Mutating a nanobody against a bacterial GNAT family acetyltransferase

The starting design is a nanobody that lays its CDR3 loop along a strand of a bacterial GNAT family acetyltransferase and rests its other loops against a neighboring helix.

The target sequence: MWHACGLTRPWNDPRADLDQARAGATSTVLVARRAGVVVGTVMAGVDGHRGWVYYLGVQPGEQGRGLGSALLRAAEAWLGAHGARKVQLMVRTGNPVSGFYAGHGYAVQDCLVLGRWLEPAAG

The starting nanobody: QVQLQESGGGLVQPGGSLRLSCAASGFTGPIPIASWVRQAPGEGREWVSDIIWSTGRTFYADSVKGRFTIARDNVKNTLYLLMDSLKSDDTAVYYCARYTLSRRGGILYLDIHWGQGTQVTVSS

Predicted complex (target, then binder):
């Protein structure tokens, strides 16, 4: 059941804290529906300390109607209920969506995000 | 059955004020967010404002900041939009939206419920 949310990430930490993923307590997917039709989604996760938001998406015909705000607010409520005291996300430099998040109280953090692929890119 | 009924619309001159209300019935369970959305003639729906039901924290579209105030009344289960300094560009049908939250299989579902709308017309 806990894997049904689709939020299990590839493991890059050999700690093998798989019990957290199996319990399903660290992440969720929120699905917005209008008259039974999926119109938007967001994923939220707690990494033991911080809340994170991923993959906020709204169907093109539903954009500009407050659905993104509703999904973001619901994700934040879930994160708070699951022990997160701060929520973070990543936005590509120059993406105008950063204004949306700034309007919801998200601020640039004074840090660099550094990443490394653990798998070779498919050729 | 979930029902939303907006009221308080009408004809008003530029610079005027209106108070919209949205009464809700038939909701069960938590209601995390409530919203106002509007639709001008010949246009798509435009988000106006959100309120987080539990905390009262509010958010506004840039086009209405400083002029509109969203509020809620937990006891009456009613959402409000106080509109001041109205302009002709505010002419629209105003809809309230309420969201219900349910869980199935580890997925949270946010179901959108719309009211029937109330007309606001700003003209001299």
């Amino acid at each position: 059941m806990w894997h049904a949310c689709g939020l299990t990430r590839p493991w890059n930490d050999p700690r093998a804290d798989l019990d957290q993923a199996r319990a399903g307590a660290t992440s969720t997917v929120l699905v917005a529906r209008r008259a039974g039709v999926v119109v938007g989604t967001v994923m939220a996760g707690v990494d033991g300390h911080r809340g994170w938001v991923y993959y906020l998406g709204v169907q093109p015909g539903e954009q500009g109607r407050g659905l993104g705000s509703a999904l973001l607010r619901a994700a934040e409520a879930w994160l708070g209920a699951h022990g997160a005291r701060k929520v973070q996300l990543m936005v590509r430099t120059g993406n105008p969506v950063s204004g949306f998040y700034a309007g919801h109280g998200y601020a640039v953090q004074d840090c660099l995000v550094l990443g490394r692929w653990l798998e070779p890119a498919a050729g | 059955q979930v029902q939303l009924q907006e009221s308080g619309g009408g004809l008003v001159q530029p610079g005027g004020s209106l108070r919209l209300s949205c009464a809700a019935s038939g909701f069960t369970g938590p209601i995390p967010i409530a919203s106002w959305v509007r639709q001008a003639p010949g246009e798509g729906r435009e988000w106006v404002s959100d309120i987080i039901w539990s905390t009262g924290r509010t958010f506004y579209a840039d086009s209405v900041k400083g002029r509109f105030t969203i509020a809620r009344d937990n006891v009456k289960n009613t959402l409000y939009l106080l509109m001041d300094s109205l302009k002709s560009d505010d002419t629209a049908v105003y809809y309230c939206a309420r969201y219900t939250l349910s869980r199935r299989g580890g997925i949270l579902y946010l179901d959108i419920h719309w009211g029937q709308g109330t007309q606001v017309t700003v003209s001299s």

Numbering runs sequentially along each chain and follows no antibody scheme. Binder Leu108, Leu110 and Ile112 form backbone hydrogen bonds with target Val29, Val31 and Arg33, and the Leu110 side chain reaches target Ala70, Leu71 and Ala74 on the helix. Binder Asp111 makes a salt bridge with target Arg33, while binder Ile33, Ile52 and Phe59 gather around target Arg73. All structures and binding changes here are computed predictions, not measurements. Each round is compared with the reference, the best design so far.

What happens when I33Y, I52Y, T100S and L110V are made together? The variant comes out far behind in the prediction. Two binder isoleucines beside target Arg73 become bulkier, and Leu110 is shortened. The nanobody can no longer be placed reliably, so no particular contact can be blamed.

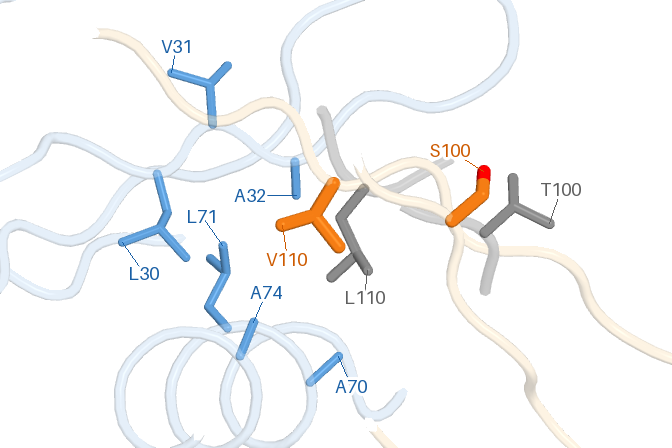
L110V and T100S are shown near target Leu30, Ala70 and Leu71, with old side chains gray, new ones orange and target residues blue. These views use one predicted model apiece and draw its polar contacts as dashes; the description keeps to bonds found in a majority of the models.

How do F59Q, Y99I, L110Y and I112Y fare as a set? The calculation strongly disfavors them. Binder Leu110 and Ile112 fit between the target's strand and helix, where two tyrosines may be too large, but there is no dependable structure to confirm this.

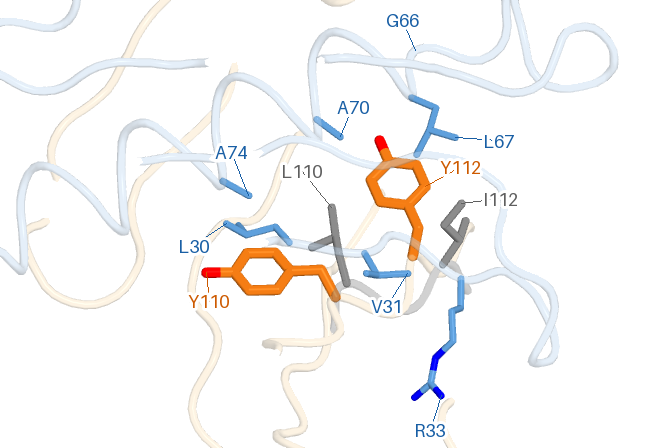
L110Y and I112Y appear with target Val31, Arg33, Leu67 and Ala70.

What does F59D do by itself? Predicted binding is about the same. The binder's aspartate keeps the phenylalanine's contact with target Arg73 and adds a salt bridge, which may only make up for the lost ring. The mutation is not kept.

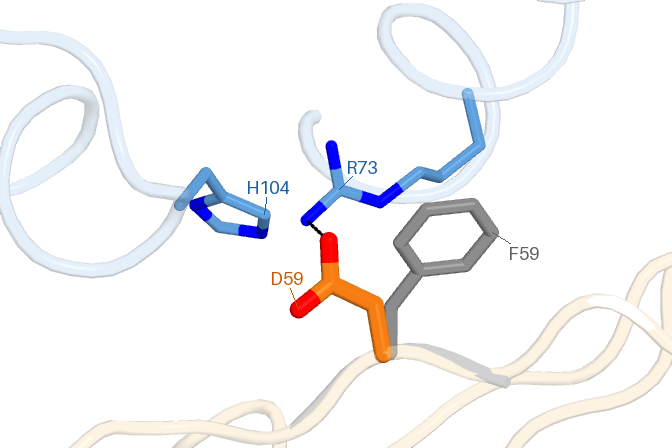
F59D is shown near target Arg73 and His104, with the old binder laid onto the new pose.

And F59Y, at the same position? It comes out level with the reference in the prediction. Tyrosine also lies against target Arg73, although binder Gly106 loses its hydrogen bond to target Thr28 and binder Leu110 leaves target Ala32. Position 59 seems tolerant, and phenylalanine stays.

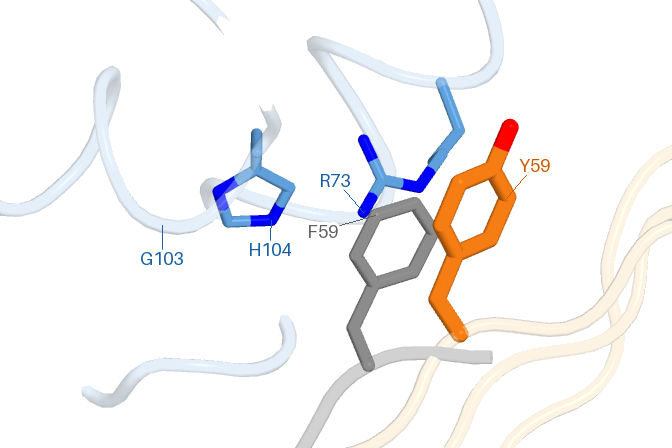
F59Y is drawn beside target Arg73, Gly103 and His104.

What comes of combining I33Y, G106D, L108Y and D111Y? This round is predicted to weaken binding greatly. It removes the charge that pairs with target Arg33 and enlarges three other contacting residues. The resulting arrangement is uncertain, and the effects cannot be separated.

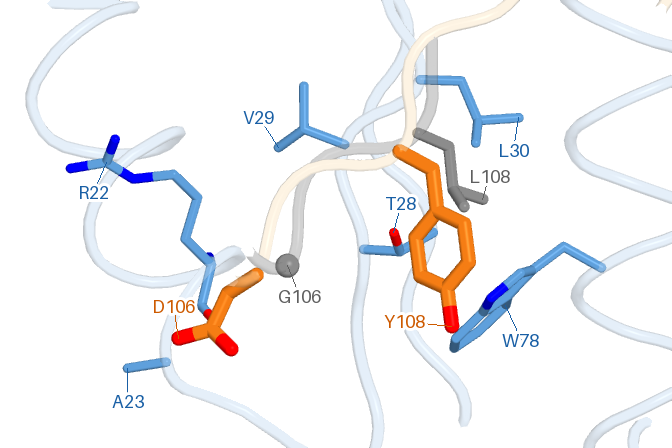
L108Y and G106D are shown with target Thr28, Val29, Leu30 and Trp78.

How does the design respond to D111S alone? The mutation is predicted to destabilize the complex severely. Binder Asp111 lies against target Arg33 and balances its charge, which a short, neutral serine cannot do. No convincing binding position emerges, suggesting that the salt bridge helps anchor this design.

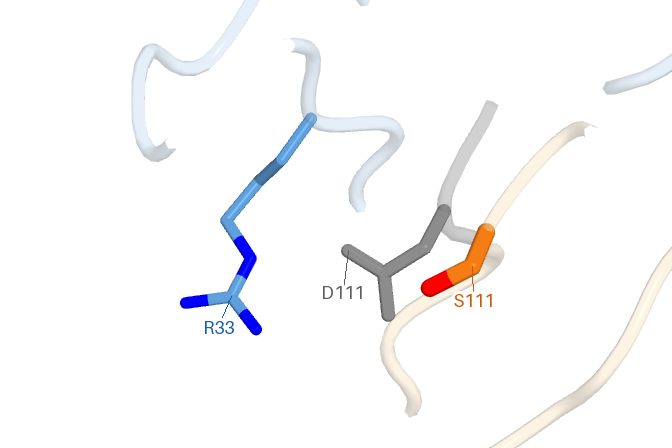
D111S is shown next to target Arg33.

What is the effect of P32A in CDR1? It comes out ahead in the prediction and becomes the reference. Neither proline nor alanine touches the target steadily here. Elsewhere, binder Trp114 gains contact with target Arg65, and binder Arg45 brings its like charge near that same arginine. Removing proline may let the loop settle differently, but the contacts give no direct explanation.

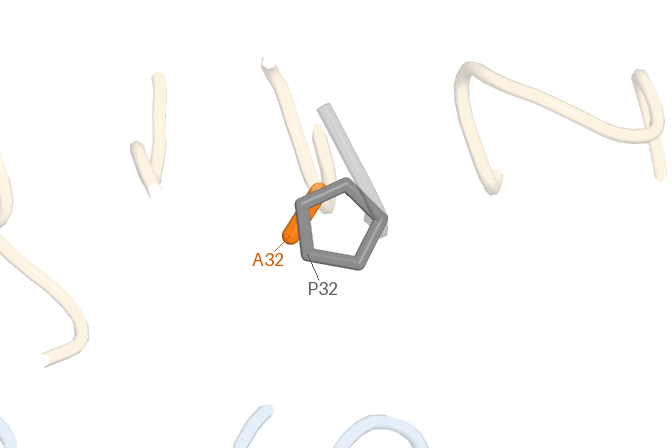
P32A is shown with no target residue close enough to draw.

With Ala32 in place, what does L110V do? It is heavily disfavored by the calculation. Valine keeps the backbone hydrogen bonds to target Val31 and Arg33, but touches target Leu30 and Ala32 on the strand and gives up Leu71 and Ala74 on the helix. Binder Ile52 also parts from target Arg73. Leucine's extra length appears necessary to span strand and helix.

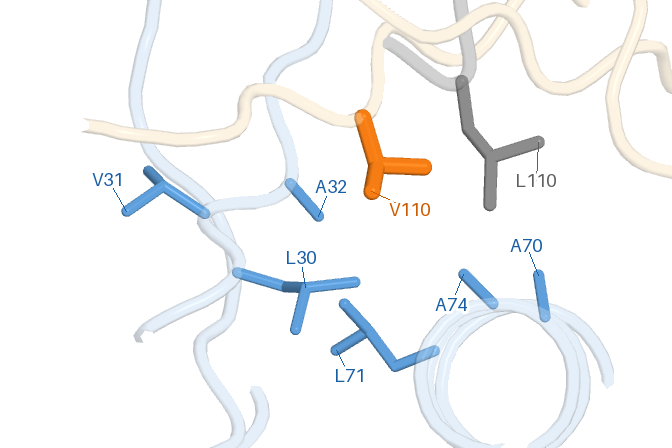
L110V is drawn among target Leu30, Ala32, Leu71 and Ala74.

Where do I52Y, I107T, L108Y and L110V leave the design? They put it far behind the reference in the prediction. Four hydrophobic binder contacts change at once, and the variant has no trustworthy placement. L110V could account for the loss, so little is learned about the other three.

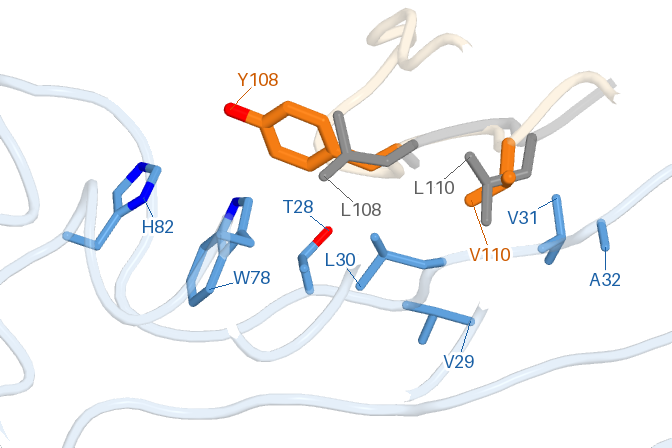
L110V and L108Y appear with target Leu30, Val31, Ala32 and Trp78.

What about F59L, S102T, L110Y and D111R? Together they are predicted to weaken binding sharply. Arginine puts a positive charge where the binder had a negative partner for target Arg33, and tyrosine may crowd the space Leu110 fills. Both explanations are inferences, since the modelled complex is unreliable.

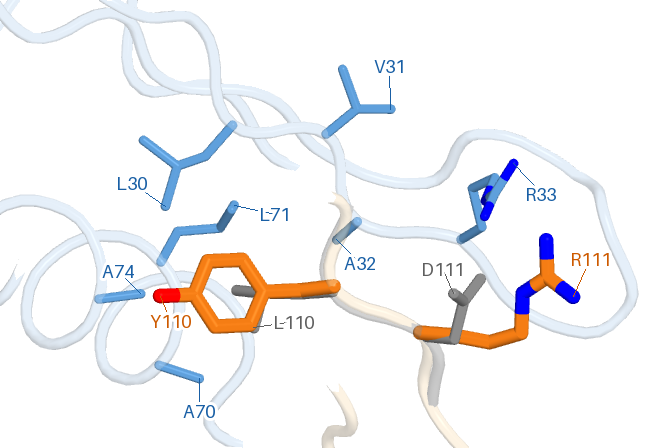
L110Y and D111R are shown near target Arg33, Ala70 and Leu71, with the variant laid onto the earlier design's pose.

How does I33V compare with the reference? The calculation finds little difference, and isoleucine stays. Binder Ile33 touches target Ala70 and Arg73, whereas valine touches Ala70 and Ala74, and binder Tyr99 picks up target Leu67. It looks like an even exchange along the helix.

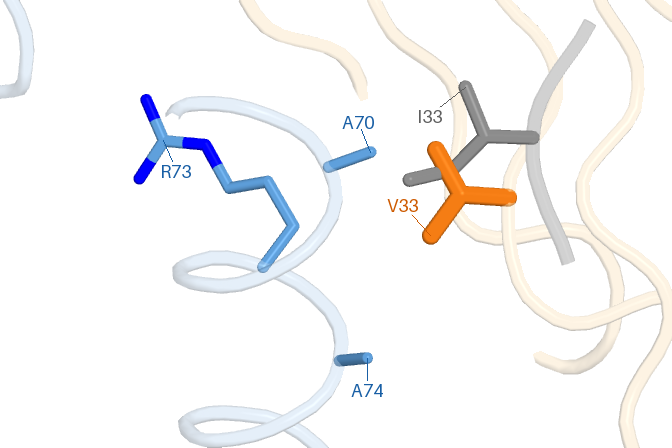
I33V is drawn with target Ala70, Arg73 and Ala74.

What follows from L108V? Predicted binding hardly changes, and the mutation is not carried forward. Valine trades target Trp78 for Thr28 while keeping Leu30 and the backbone bonds to Val29 and Val31. At this binder position, strand pairing may matter more than side-chain reach.

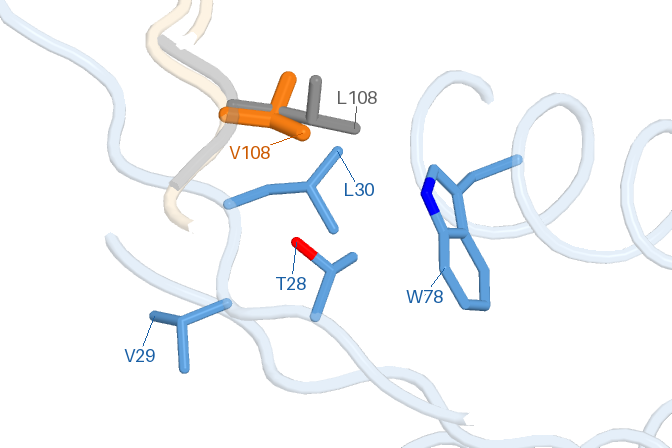
L108V is shown beside target Thr28, Val29, Leu30 and Trp78.

What does the calculation make of Y109N? It disfavors the mutation. Binder Tyr109 covers target Val31 and Arg33, while asparagine hydrogen-bonds to Arg33 but leaves Val31. Salt bridges also disappear between binder Asp111 and target Arg33 and between binder Asp50 and target Arg73. The new hydrogen bond apparently does not repay these losses.

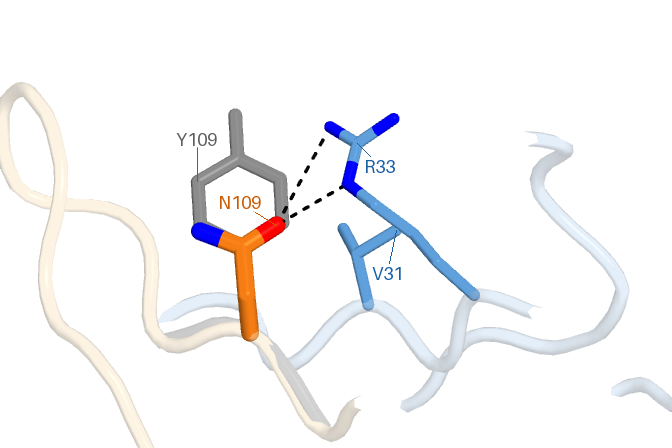
Y109N appears with target Val31 and Arg33.

How does Y99I turn out? It is predicted to destabilize the complex greatly. Binder Tyr99 rests against target Ala70, which isoleucine only grazes. Although binder Leu110 gains target Leu30, binder Ile112 and Trp114 lose their packing against target Arg33 and Arg65, respectively. The large ring may brace the nanobody against the helix.

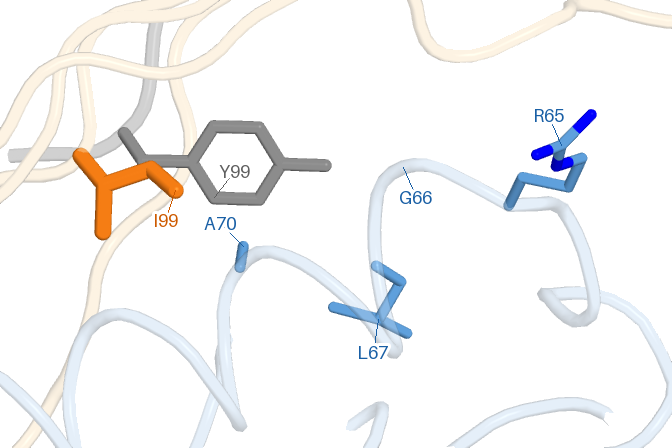
Y99I is drawn near target Arg65, Gly66, Leu67 and Ala70.

What results from F59E, G105W, L110D and I112Q? The prediction puts this variant far behind. Binder Leu110 and Ile112 lie against target Leu71 and Leu67, and burying charged or polar groups there is likely to be costly. With four mutations and no settled structure, the cause remains unproven.

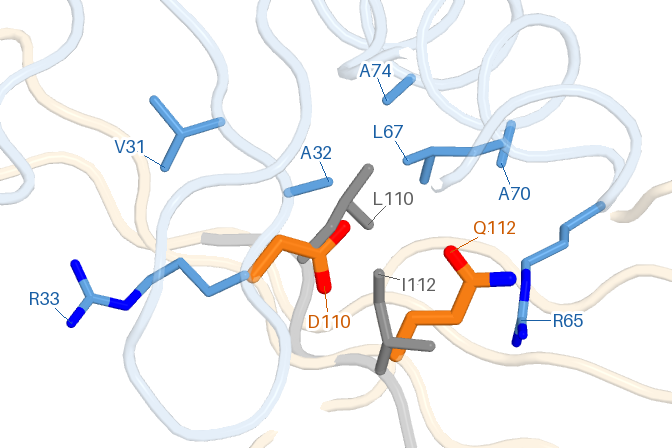
L110D and I112Q are shown with target Ala32, Arg33, Leu67 and Ala74.

What happens with G29F, I52R, T100I and L108N? They are predicted to strengthen binding, and all four join P32A in the reference. Binder Asn108 gives up target Trp78 but hydrogen-bonds to Thr28, keeping the strand pairing and the Leu30 contact. Binder Arg52, replacing an isoleucine against target Arg73, reaches target Ala77 and bonds to the backbone of Glu76, despite the like charge of Arg73 nearby. Binder positions 29 and 100 make no lasting contact before or after.

The nanobody also shifts. Its Arg45 gains a backbone bond with target Gly64 and eases away from the charge of target Arg65. Its Trp47 trades target Gly66 for Arg73, and its Ile112 gains target Ala70 as its Ile33 loses it. The new hydrogen bonds may help, but no single mutation can take the credit.

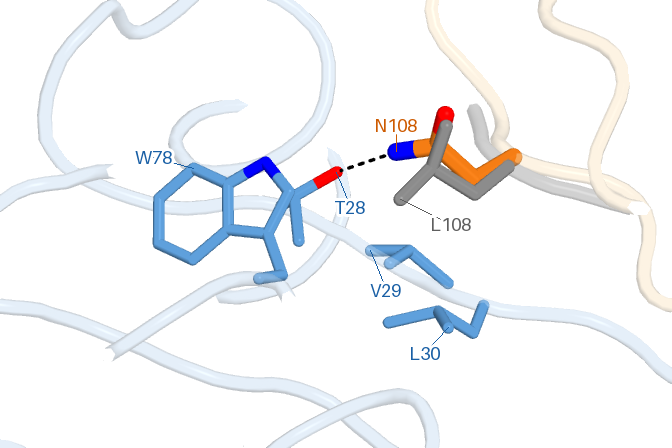
L108N is shown beside target Thr28, Val29, Leu30 and Trp78.

What does I33V do in this new setting? This time it is favored by the calculation and enters the reference. Binder Ile33 sits against target Arg73, while valine only brushes Arg73, Ala74 and Ala77. Binder Tyr99 now reaches target Arg73, and binder Leu101 reaches target Leu30. The smaller residue may let its neighbors move closer in the shifted pose, which would explain why it made little difference earlier.

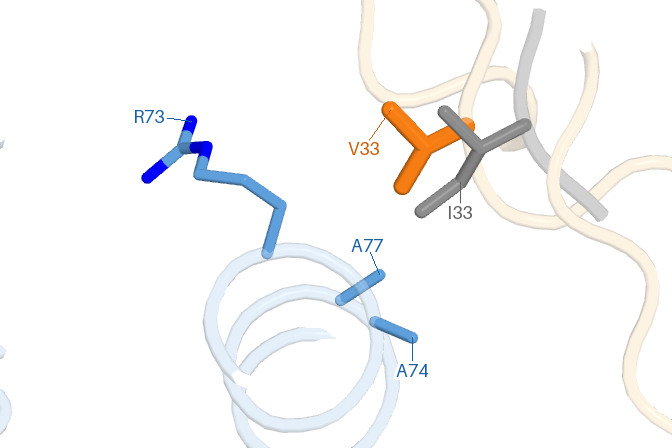
I33V is drawn with target Arg73, Ala74 and Ala77.

And how does L110V fare on this reference? It is again predicted to weaken binding greatly, so leucine stays. Valine exchanges target Ala70 and Leu71 on the helix for Leu30 and Ala32 on the strand, and the contacts just gained by binder Tyr99 and Leu101 vanish. Binder Asp111 regains its salt bridge with target Arg33, and backbone bonds to that residue return, but these seem not to replace the hold on the helix.

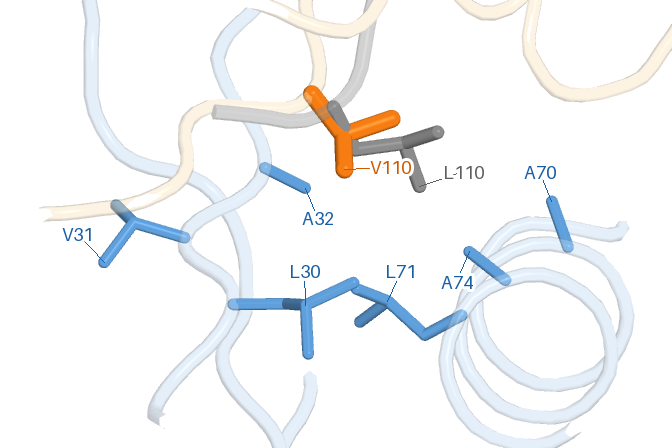
L110V appears among target Leu30, Ala32, Ala70 and Leu71.

The best design overall carries G29F, P32A, I33V, I52R, T100I and L108N. It comes out far ahead of the start in the prediction, with a confidently modelled interface.

Its sequence: QVQLQESGGGLVQPGGSLRLSCAASGFTFPIAVASWVRQAPGEGREWVSDIRWSTGRTFYADSVKGRFTIARDNVKNTLYLLMDSLKSDDTAVYYCARYILSRRGGINYLDIHWGQGTQVTVSS

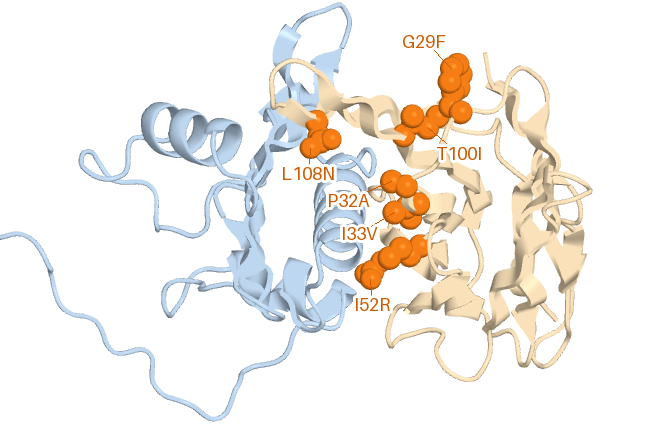
The whole final complex is shown with the target pale blue, the binder pale orange and the side chains that differ from the start as orange spheres.

What, then, does this target want from a binder? The predictions favor a CDR3 that pairs its backbone with target Val29 and Val31 while reaching the helix around target Ala70 and Leu71. They favor leucine at binder position 110 and tyrosines at 99 and 109. Binder Ile112 adds a hydrophobic contact, though it is never tested alone. Binder position 108 accepts leucine, valine or, alongside other mutations, an asparagine that bonds to target Thr28. Around target Arg73, the favored binder offers Asp50 as a charge partner, an aromatic or aspartate at 59, and a small valine at 33 once the pose has shifted, with its Arg52 reaching target Ala77.

The predictions argue against valine at binder position 110, isoleucine at 99 and asparagine at 109. Tyrosine or aspartate at 110 appears only in disfavored combinations. Removing the negative charge at binder position 111 is also risky, since the starting design seems to depend on it, even though the best design lacks that salt bridge. An added hydrogen bond or salt bridge is not enough by itself, and the favored designs all keep hold of both strand and helix.